User: My starting design is an antibody Fv against a DUF2508 family protein from Chengkuizengella. How does it sit?

Target: MTSIQQYLSKFSSNAIDHDELLINEEVEKAKNDWIAAGEKFNYAVDKDEIDFAIFSWEAAEKRYEMLLRQAKELQITKLKK

Starting design: VH: EVQLQQSGAELVKPGASVKLSCTASGFTSTIFQAHWVKQRPEQGLEWIGRILPYSGYTKYDPKFQGKATITADTSSNSAYLQLSSLTSEDTAVYYCSRSNPPGALEYWGQGTLVTVSA VL: DIQMTQSPSSLSASLGGKVTITCKASQDVDNLLAWYQHKPGKGPRLLIHYASNLQPGIPSRFSGSGSGRDYSFSISNLEPEDIATYYCLQVGPIPTFGGGTKLEIK

Modelled complex:
Amino acid sequence: MTSIQQYLSKFSSNAIDHDELLINEEVEKAKNDWIAAGEKFNYAVDKDEIDFAIFSWEAAEKRYEMLLRQAKELQITKLKK
Amino acid sequence: EVQLQQSGAELVKPGASVKLSCTASGFTSTIFQAHWVKQRPEQGLEWIGRILPYSGYTKYDPKFQGKATITADTSSNSAYLQLSSLTSEDTAVYYCSRSNPPGALEYWGQGTLVTVSA
Amino acid sequence: DIQMTQSPSSLSASLGGKVTITCKASQDVDNLLAWYQHKPGKGPRLLIHYASNLQPGIPSRFSGSGSGRDYSFSISNLEPEDIATYYCLQVGPIPTFGGGTKLEIK
């Protein structure tokens, strides 16, 4: 194995750890965004505000669920390798 | 005072379907989630799913996909749980509950016993 | 989905005493955790939300604490009406209950 191949192997390992850190940060942000969107219901009074609060909350919930699935799939893929 | 009133006990045969109701009174909020929760005899609580009645949008625990259908009727302040293809595993007390996003399940009905027996 | 591990499954304690129940989540739930009291023939009763916030009308002898994945619930100065089963609930997109703790008083 050449020195270049050894260097690239180490860099690839670091990239995998970096991907785990990025997805975990995205999951945490999505969770916080979902909580914040839900709290907007407490201040919605007219029809347009209510509609906006509903769509925003549903979108934030879907994003949070999607990121949770992606984080789980990343862990499963690593275990198989 | 705020109340969630559930429909009466059901005795049904395997293979049938049943539809349970939950009617709200005394609430002033227009935006909320209506939830259904299952408790088998001498077992813990299991969340089934919920509906956001204003939009009709539902979400289910995957374990109840194809078993449970949640609907709502805003004109009567009611939510419903339909259980299909009943088996003995569906014998349980079913609770309705209400939350304001992103809150916990704050208000609860008295429970409805469903008994599936030949 | 998020799994909740609640312990112990049952407790026996004396009047006037104190008990502590724990819930551990399979991942961080950011204090989106509630505690419920459940008595036979009645619907569950919300005691605590956001891990530590006591619901209006609930006696101060009930308390909750914790963060991240690890949460605790305590009842001090136990009274006869505290005989019940207690549950934690994580409040995510798919909420999940802990397995429950049956409390008996000697």

Advisor: It lies across the target's helices. With each chain numbered sequentially, heavy-chain Gln33, Arg50, Leu52 and Pro101 surround target Trp57. Heavy-chain Arg50 and Lys59 form salt bridges with target Glu61, and light-chain Pro93 rests against target Trp34 and Tyr64. All structures and binding effects described here are computed predictions, not laboratory measurements.

User: Taking that as the reference, what about heavy-chain Arg50 to Phe and Pro101 to Thr?

Advisor: Arg50 touches target Trp57 and pairs with Glu61, while Pro101 meets target Gly38, Phe41 and Trp57. The variant is predicted to bind worse. It has no reliable placement, so the lost charge pair is only a possible cause.

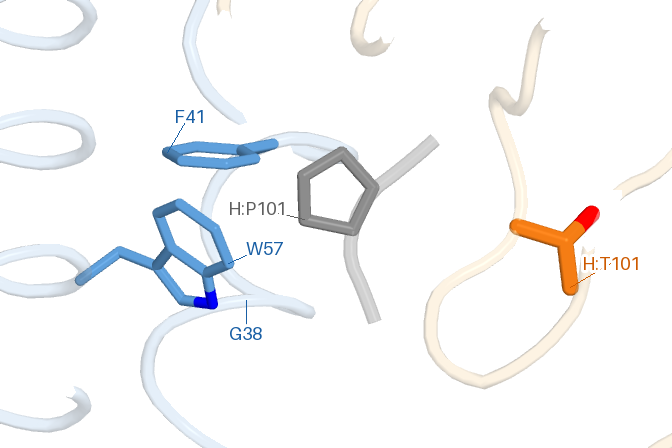
Heavy-chain Pro101 to Thr is overlaid on the reference pose, with the old side chain gray, the new one orange, and target Gly38, Phe41 and Trp57 blue. In every panel, a dashed line is a polar contact in that particular model; the description keeps to bonds found in a majority of the models.

User: What about heavy-chain Phe32 to Tyr with light-chain Val29 to Arg?

Advisor: Neither original residue has a consistent target contact. This pair comes out ahead in the prediction and becomes the reference. Tyr32 still makes no steady contact, while Arg29 hydrogen bonds to target Tyr64. Arginine's longer reach may help, though neither mutation is tested alone.

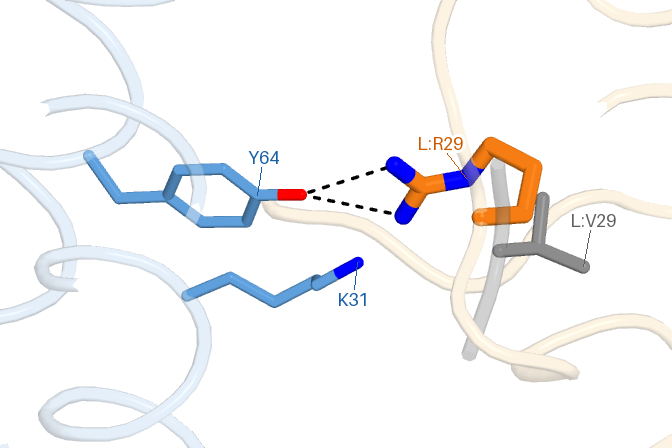
Light-chain Val29 to Arg is shown with target Lys31 and Tyr64.

User: And heavy-chain Ser55 to Arg with light-chain Arg29 to Tyr?

Advisor: Ser55 lies against target Ile54, and Arg29 has that bond to target Tyr64. The mutations are predicted to destabilize the complex. The new arrangement is uncertain, but arginine may fit poorly where a small serine sits.

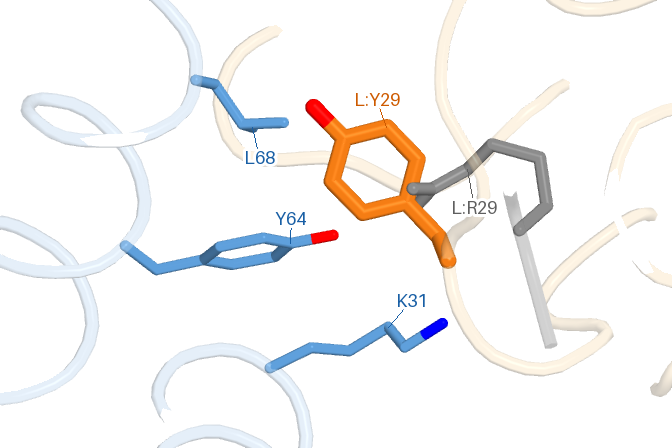
Light-chain Arg29 to Tyr is overlaid near target Lys31, Tyr64 and Leu68.

User: How do heavy-chain Leu52 to Val and Ser55 to Trp fare with light-chain Gly92 to Val?

Advisor: Leu52 contacts target Trp57 and Glu58, Ser55 meets target Ile54, and Gly92 grazes target Trp34. This is expected to be a much weaker binder, with no dependable pose. Enlarging two small residues could crowd the interface, while shortening the leucine could loosen its packing.

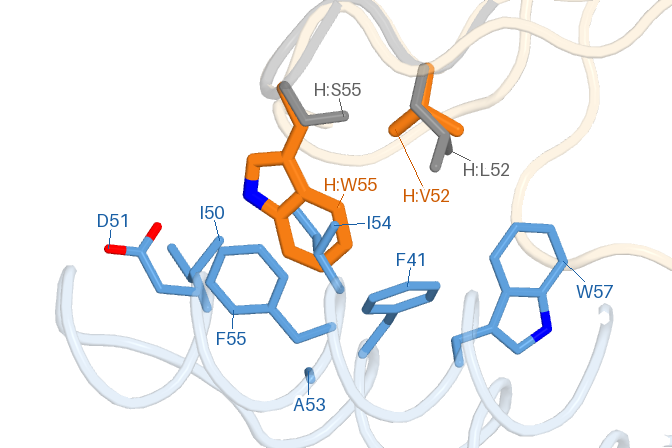
Heavy-chain Ser55 to Trp and Leu52 to Val are overlaid near target Phe41, Ile54 and Trp57.

User: What about heavy-chain Tyr57 to Phe and Pro102 to Tyr, plus light-chain Arg29 to Gln?

Advisor: Tyr57 lies on target Ile54, Phe55 and Glu58, Pro102 covers target Trp34, Ile35 and Gly38, and Arg29 bonds to target Tyr64. The variant comes out far behind in the prediction. Its contacts are unresolved, but a large, rigid ring at 102 may be hard to accommodate so close to the helix.

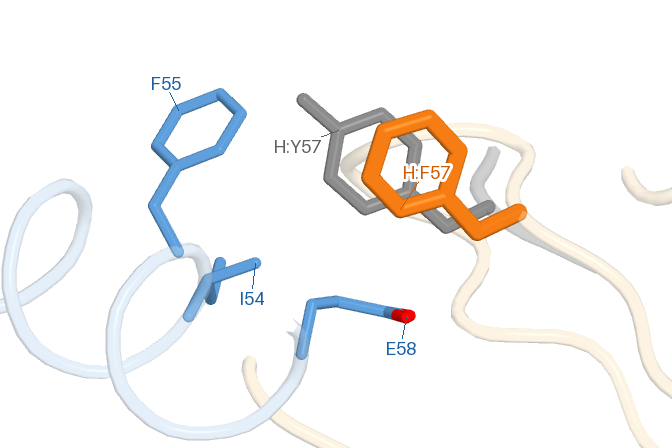
Heavy-chain Tyr57 to Phe appears with target Ile54, Phe55 and Glu58.

User: Suppose the mutations are heavy-chain Arg50 to Asp and Pro101 to Leu?

Advisor: In this reference, Arg50 touches target Trp57 and forms salt bridges with both Glu58 and Glu61. Pro101 sits on target Phe41 and Trp57. The variant is predicted to bind far worse. No trustworthy pose emerges, but an aspartate facing two glutamates would plausibly turn attraction into repulsion.

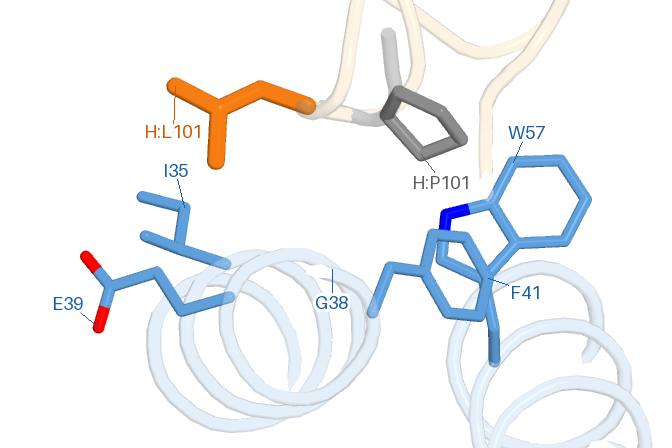
Heavy-chain Pro101 to Leu is shown with target Gly38, Phe41 and Trp57.

User: And heavy-chain Pro101 to Ile and Pro102 to Met, with light-chain Asp30 to Ser?

Advisor: Pro101 meets target Phe41 and Trp57, and Pro102 meets target Trp34, Ile35 and Gly38. Asp30 touches target Lys31 but sits near the like-charged Glu28. These mutations are predicted to stabilize the complex, and all three enter the reference.

Ile101 and Met102 keep the prolines' contacts, and Met102 also reaches target Trp57. Ser30 hydrogen bonds to target Lys31. Elsewhere, target Glu58 trades its salt bridge with heavy-chain Arg50 for a hydrogen bond with heavy-chain Ser55. Fuller hydrophobic packing and less repulsion may both contribute, in unknown shares.

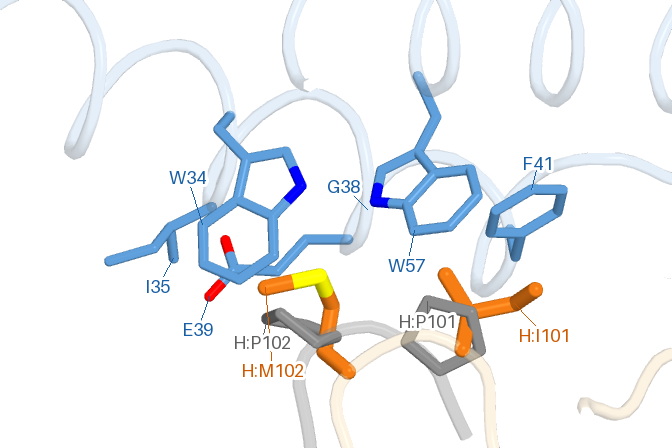
Heavy-chain Pro101 to Ile and Pro102 to Met appear with target Trp34, Ile35, Phe41 and Trp57.

User: What happens with light-chain Pro93 to Asp and Ile94 to Val?

Advisor: Pro93 nestles among target Trp34, Glu61, Tyr64 and Glu65, while Ile94 only brushes that last glutamate. The result is expected to be a far weaker binder. It cannot be placed reliably, but a negative charge probably suits this aromatic, acidic patch poorly.

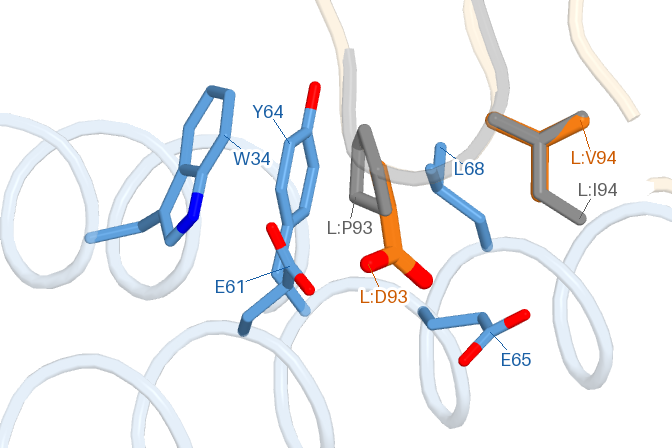
Light-chain Pro93 to Asp and Ile94 to Val are overlaid near target Trp34, Glu61, Tyr64 and Glu65.

User: How about heavy-chain Arg50 to Phe, Leu52 to Phe and Met102 to Ile?

Advisor: Arg50 pairs with target Glu61, Leu52 touches target Ile54 and Trp57, and Met102 spans target Trp34, Ile35, Gly38 and Trp57. This variant comes out behind in the prediction. Phe50 leans on target Trp57, Phe52 keeps only target Ile54, and Ile102 keeps only target Trp34 and Ile35. The missing salt bridge and reduced packing could each matter.

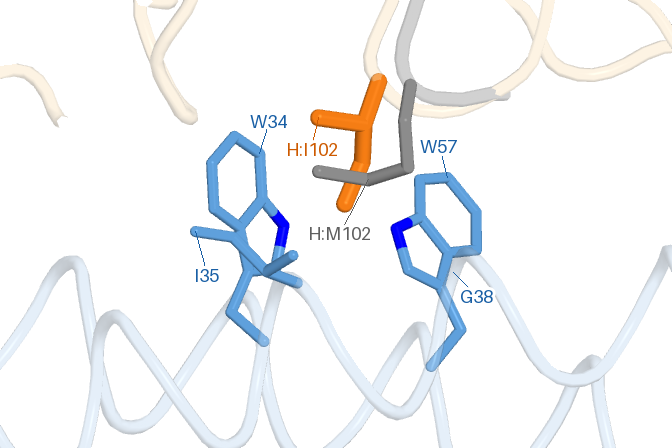
Heavy-chain Met102 to Ile is shown with target Trp34, Ile35, Gly38 and Trp57.

User: What of heavy-chain Tyr54 to Leu and Tyr57 to Phe, with light-chain Ser30 to Val?

Advisor: Tyr54 rests on target Ile50 and Ile54, and Tyr57 on target Trp57 and Glu58. The three original residues hydrogen bond to target Asp51, Glu61 and Lys31, respectively. The mutations are predicted to destabilize the complex severely, leaving no clear pose. All three remove a hydroxyl, but which loss matters, if any, is unclear.

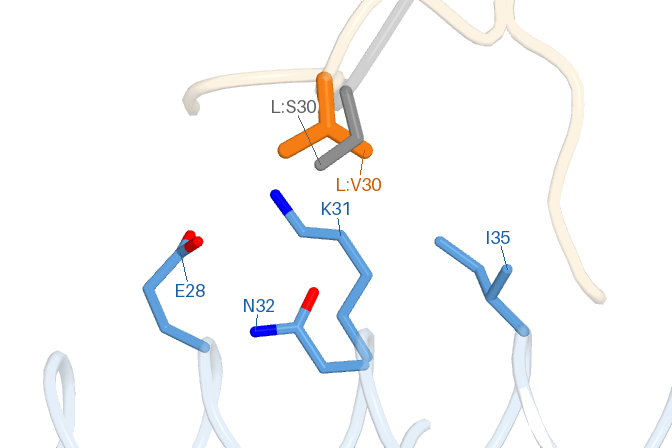
Light-chain Ser30 to Val is overlaid near target Glu28, Lys31 and Ile35.

User: And heavy-chain Ile101 to Gly with light-chain Gly92 to Asp?

Advisor: Ile101 presses against target Phe41 and Trp57, and Gly92 skims target Trp34. This pair is predicted to bind much worse. No firm placement results, though glycine would remove packing against two aromatic rings and could make the loop too flexible. The added aspartate may also interfere.

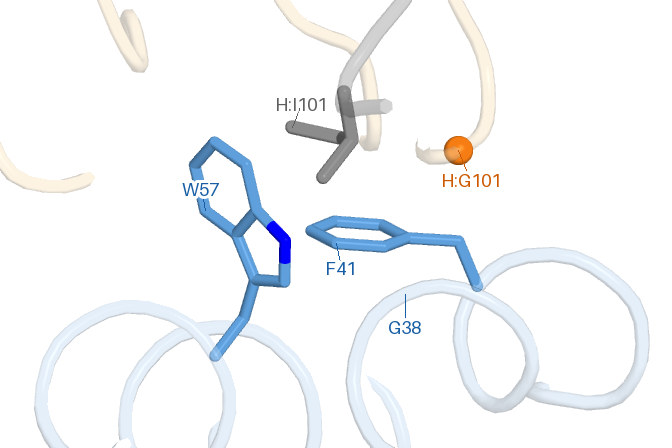
Heavy-chain Ile101 to Gly appears with target Gly38, Phe41 and Trp57.

User: What about heavy-chain Tyr57 to Gly with light-chain Arg29 to Leu?

Advisor: Tyr57 contacts target Trp57 and Glu58 and hydrogen bonds to Glu61. Arg29 bonds to target Tyr64 but lies near the positive Lys31. The variant comes out about level in the prediction, so the reference stays. Gly57 just brushes target Glu58, Leu29 grazes target Lys31, and light-chain Pro93 gains contact with target Leu68. Either the lost contacts matter little, or new packing and relieved repulsion offset them.

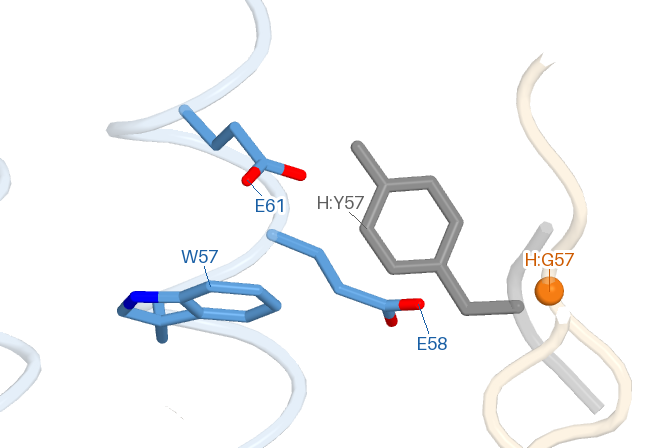
Heavy-chain Tyr57 to Gly is shown with target Trp57, Glu58 and Glu61.

User: How do heavy-chain Arg50 to Lys and Tyr57 to Phe fare with light-chain Pro93 to Phe?

Advisor: All three original residues meet target Glu61, through a salt bridge, a hydrogen bond and packing, respectively. This is expected to be a weaker binder. Lys50 loses the bridge and hardly reaches target Trp57, while Phe57 moves to target Ile54 and Phe55. Phe93 lies on target Ile54, Trp57 and Glu58, with a backbone hydrogen bond to Glu61. The binder seems to shift, perhaps because the ring cannot fit the proline's site.

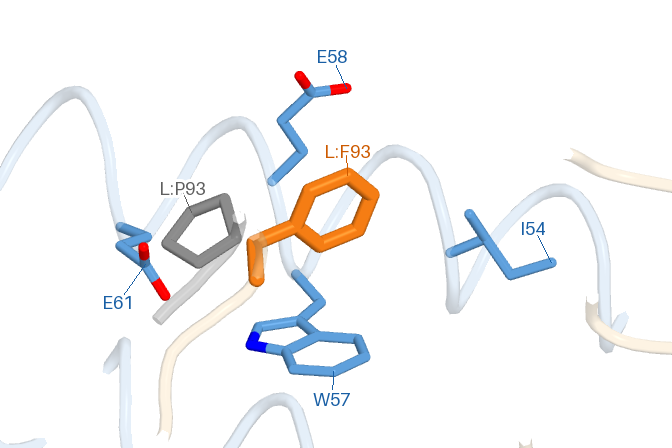
Light-chain Pro93 to Phe appears with target Ile54, Trp57, Glu58 and Glu61, with the old binder overlaid on the new pose.

User: And heavy-chain Ile101 to Pro with light-chain Pro93 to Lys?

Advisor: Ile101 touches target Phe41 and Trp57, and Pro93 touches target Trp34, Glu61, Tyr64 and Glu65. In the prediction, this pair comes out far behind, without a settled pose. Earlier references accommodate proline at heavy-chain 101, so suspicion falls more on the lysine. Compact shape may matter more there than a complementary charge.

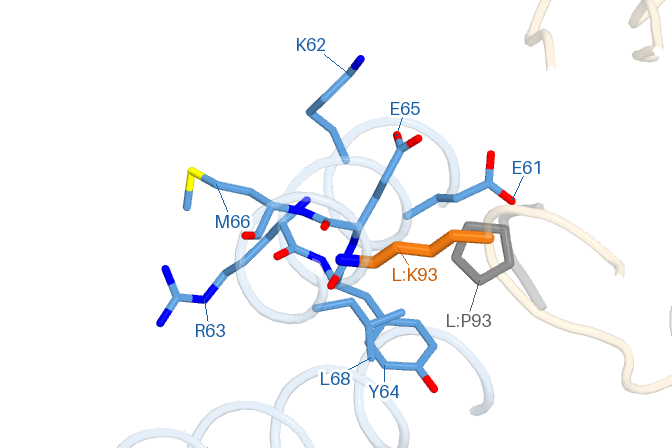
Light-chain Pro93 to Lys is overlaid near target Glu61, Tyr64 and Glu65.

User: What about heavy-chain Ser55 to Ala and Ile101 to Val, plus light-chain Asp28 to Tyr?

Advisor: Ser55 hydrogen bonds to target Glu58, and Ile101 covers target Phe41 and Trp57. Asp28, though near target Glu28, makes a salt bridge and a backbone hydrogen bond with target Lys31. The variant is predicted to bind far worse. Its geometry is uncertain, but losing a hydroxyl, a charge pair and some packing could add up.

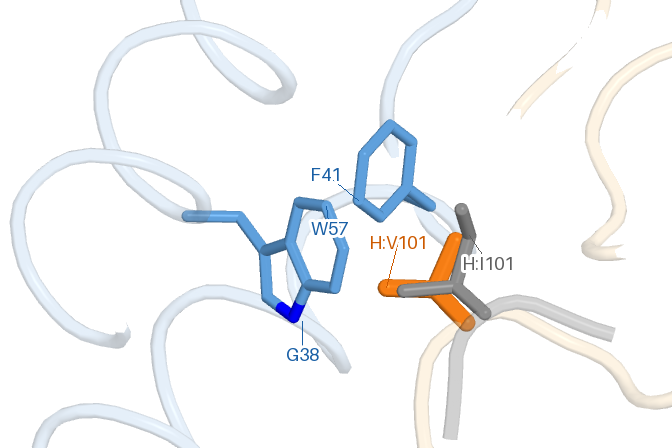
Heavy-chain Ile101 to Val is shown with target Gly38, Phe41 and Trp57.

User: What happens with heavy-chain Gln33 to Leu and Tyr54 to Ile?

Advisor: Gln33 now only grazes target Trp57. Tyr54 rests on target Ile50 and Ile54 and hydrogen bonds to Asp51. This variant is expected to be a stronger binder and becomes the reference.

Leu33 packs against target Trp57, while heavy-chain Ile54 keeps only target Ile54. Heavy-chain Ile31, Leu52 and Ile101 gain target Ile50, Phe41 and Gly38, respectively, although Leu52 loses target Ile54 and Met102 loses target Trp57. A closer hydrophobic fit is plausible, but the credit belongs to the pair.

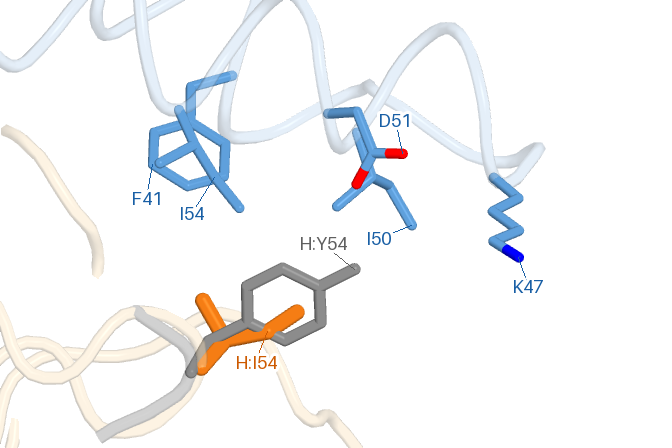
Heavy-chain Tyr54 to Ile appears with target Ile50, Asp51 and Ile54.

User: Which design is best overall, and what does this target want?

Advisor: The best is the current reference: VH: EVQLQQSGAELVKPGASVKLSCTASGFTSTIYLAHWVKQRPEQGLEWIGRILPISGYTKYDPKFQGKATITADTSSNSAYLQLSSLTSEDTAVYYCSRSNIMGALEYWGQGTLVTVSA VL: DIQMTQSPSSLSASLGGKVTITCKASQDRSNLLAWYQHKPGKGPRLLIHYASNLQPGIPSRFSGSGSGRDYSFSISNLEPEDIATYYCLQVGPIPTFGGGTKLEIK

It carries heavy-chain Tyr32, Leu33, Ile54, Ile101 and Met102, with light-chain Arg29 and Ser30. It is predicted to bind far better than the start, with moderate confidence in the modelled interface.

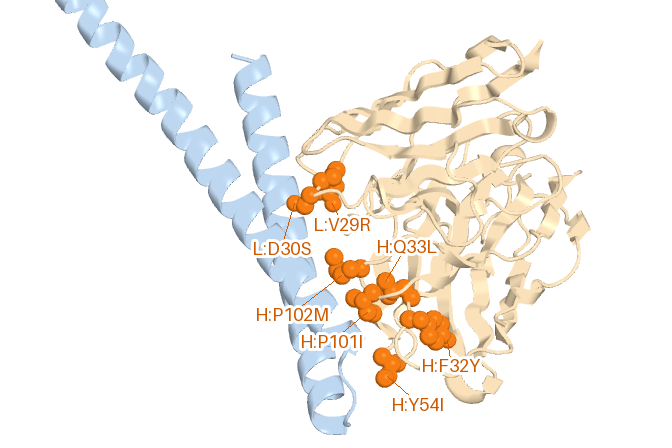
The whole complex shows the target in pale blue, the binder in pale orange, and side chains changed from the start as orange spheres.

The predictions favor a hydrophobic center, with heavy-chain Leu33, Leu52 and Ile101 around target Trp57, the latter two also on Phe41, and flexible heavy-chain Met102 along target Trp34 and Ile35. Around it, they favor positive heavy-chain Arg50 and Lys59 toward target Glu61, small polar heavy-chain Ser55 toward target Glu58, and light-chain Asp28 and Ser30 toward target Lys31. Compact light-chain Pro93 is preferred, while heavy-chain 57 and light-chain 29 look more tolerant.

They disfavor acids facing target Glu61, bulk at heavy-chain 55 or light-chain 92 and 93, and shrinking heavy-chain 101, where even leucine appears in a losing variant. Every variant combines mutations, so each preference remains an inference.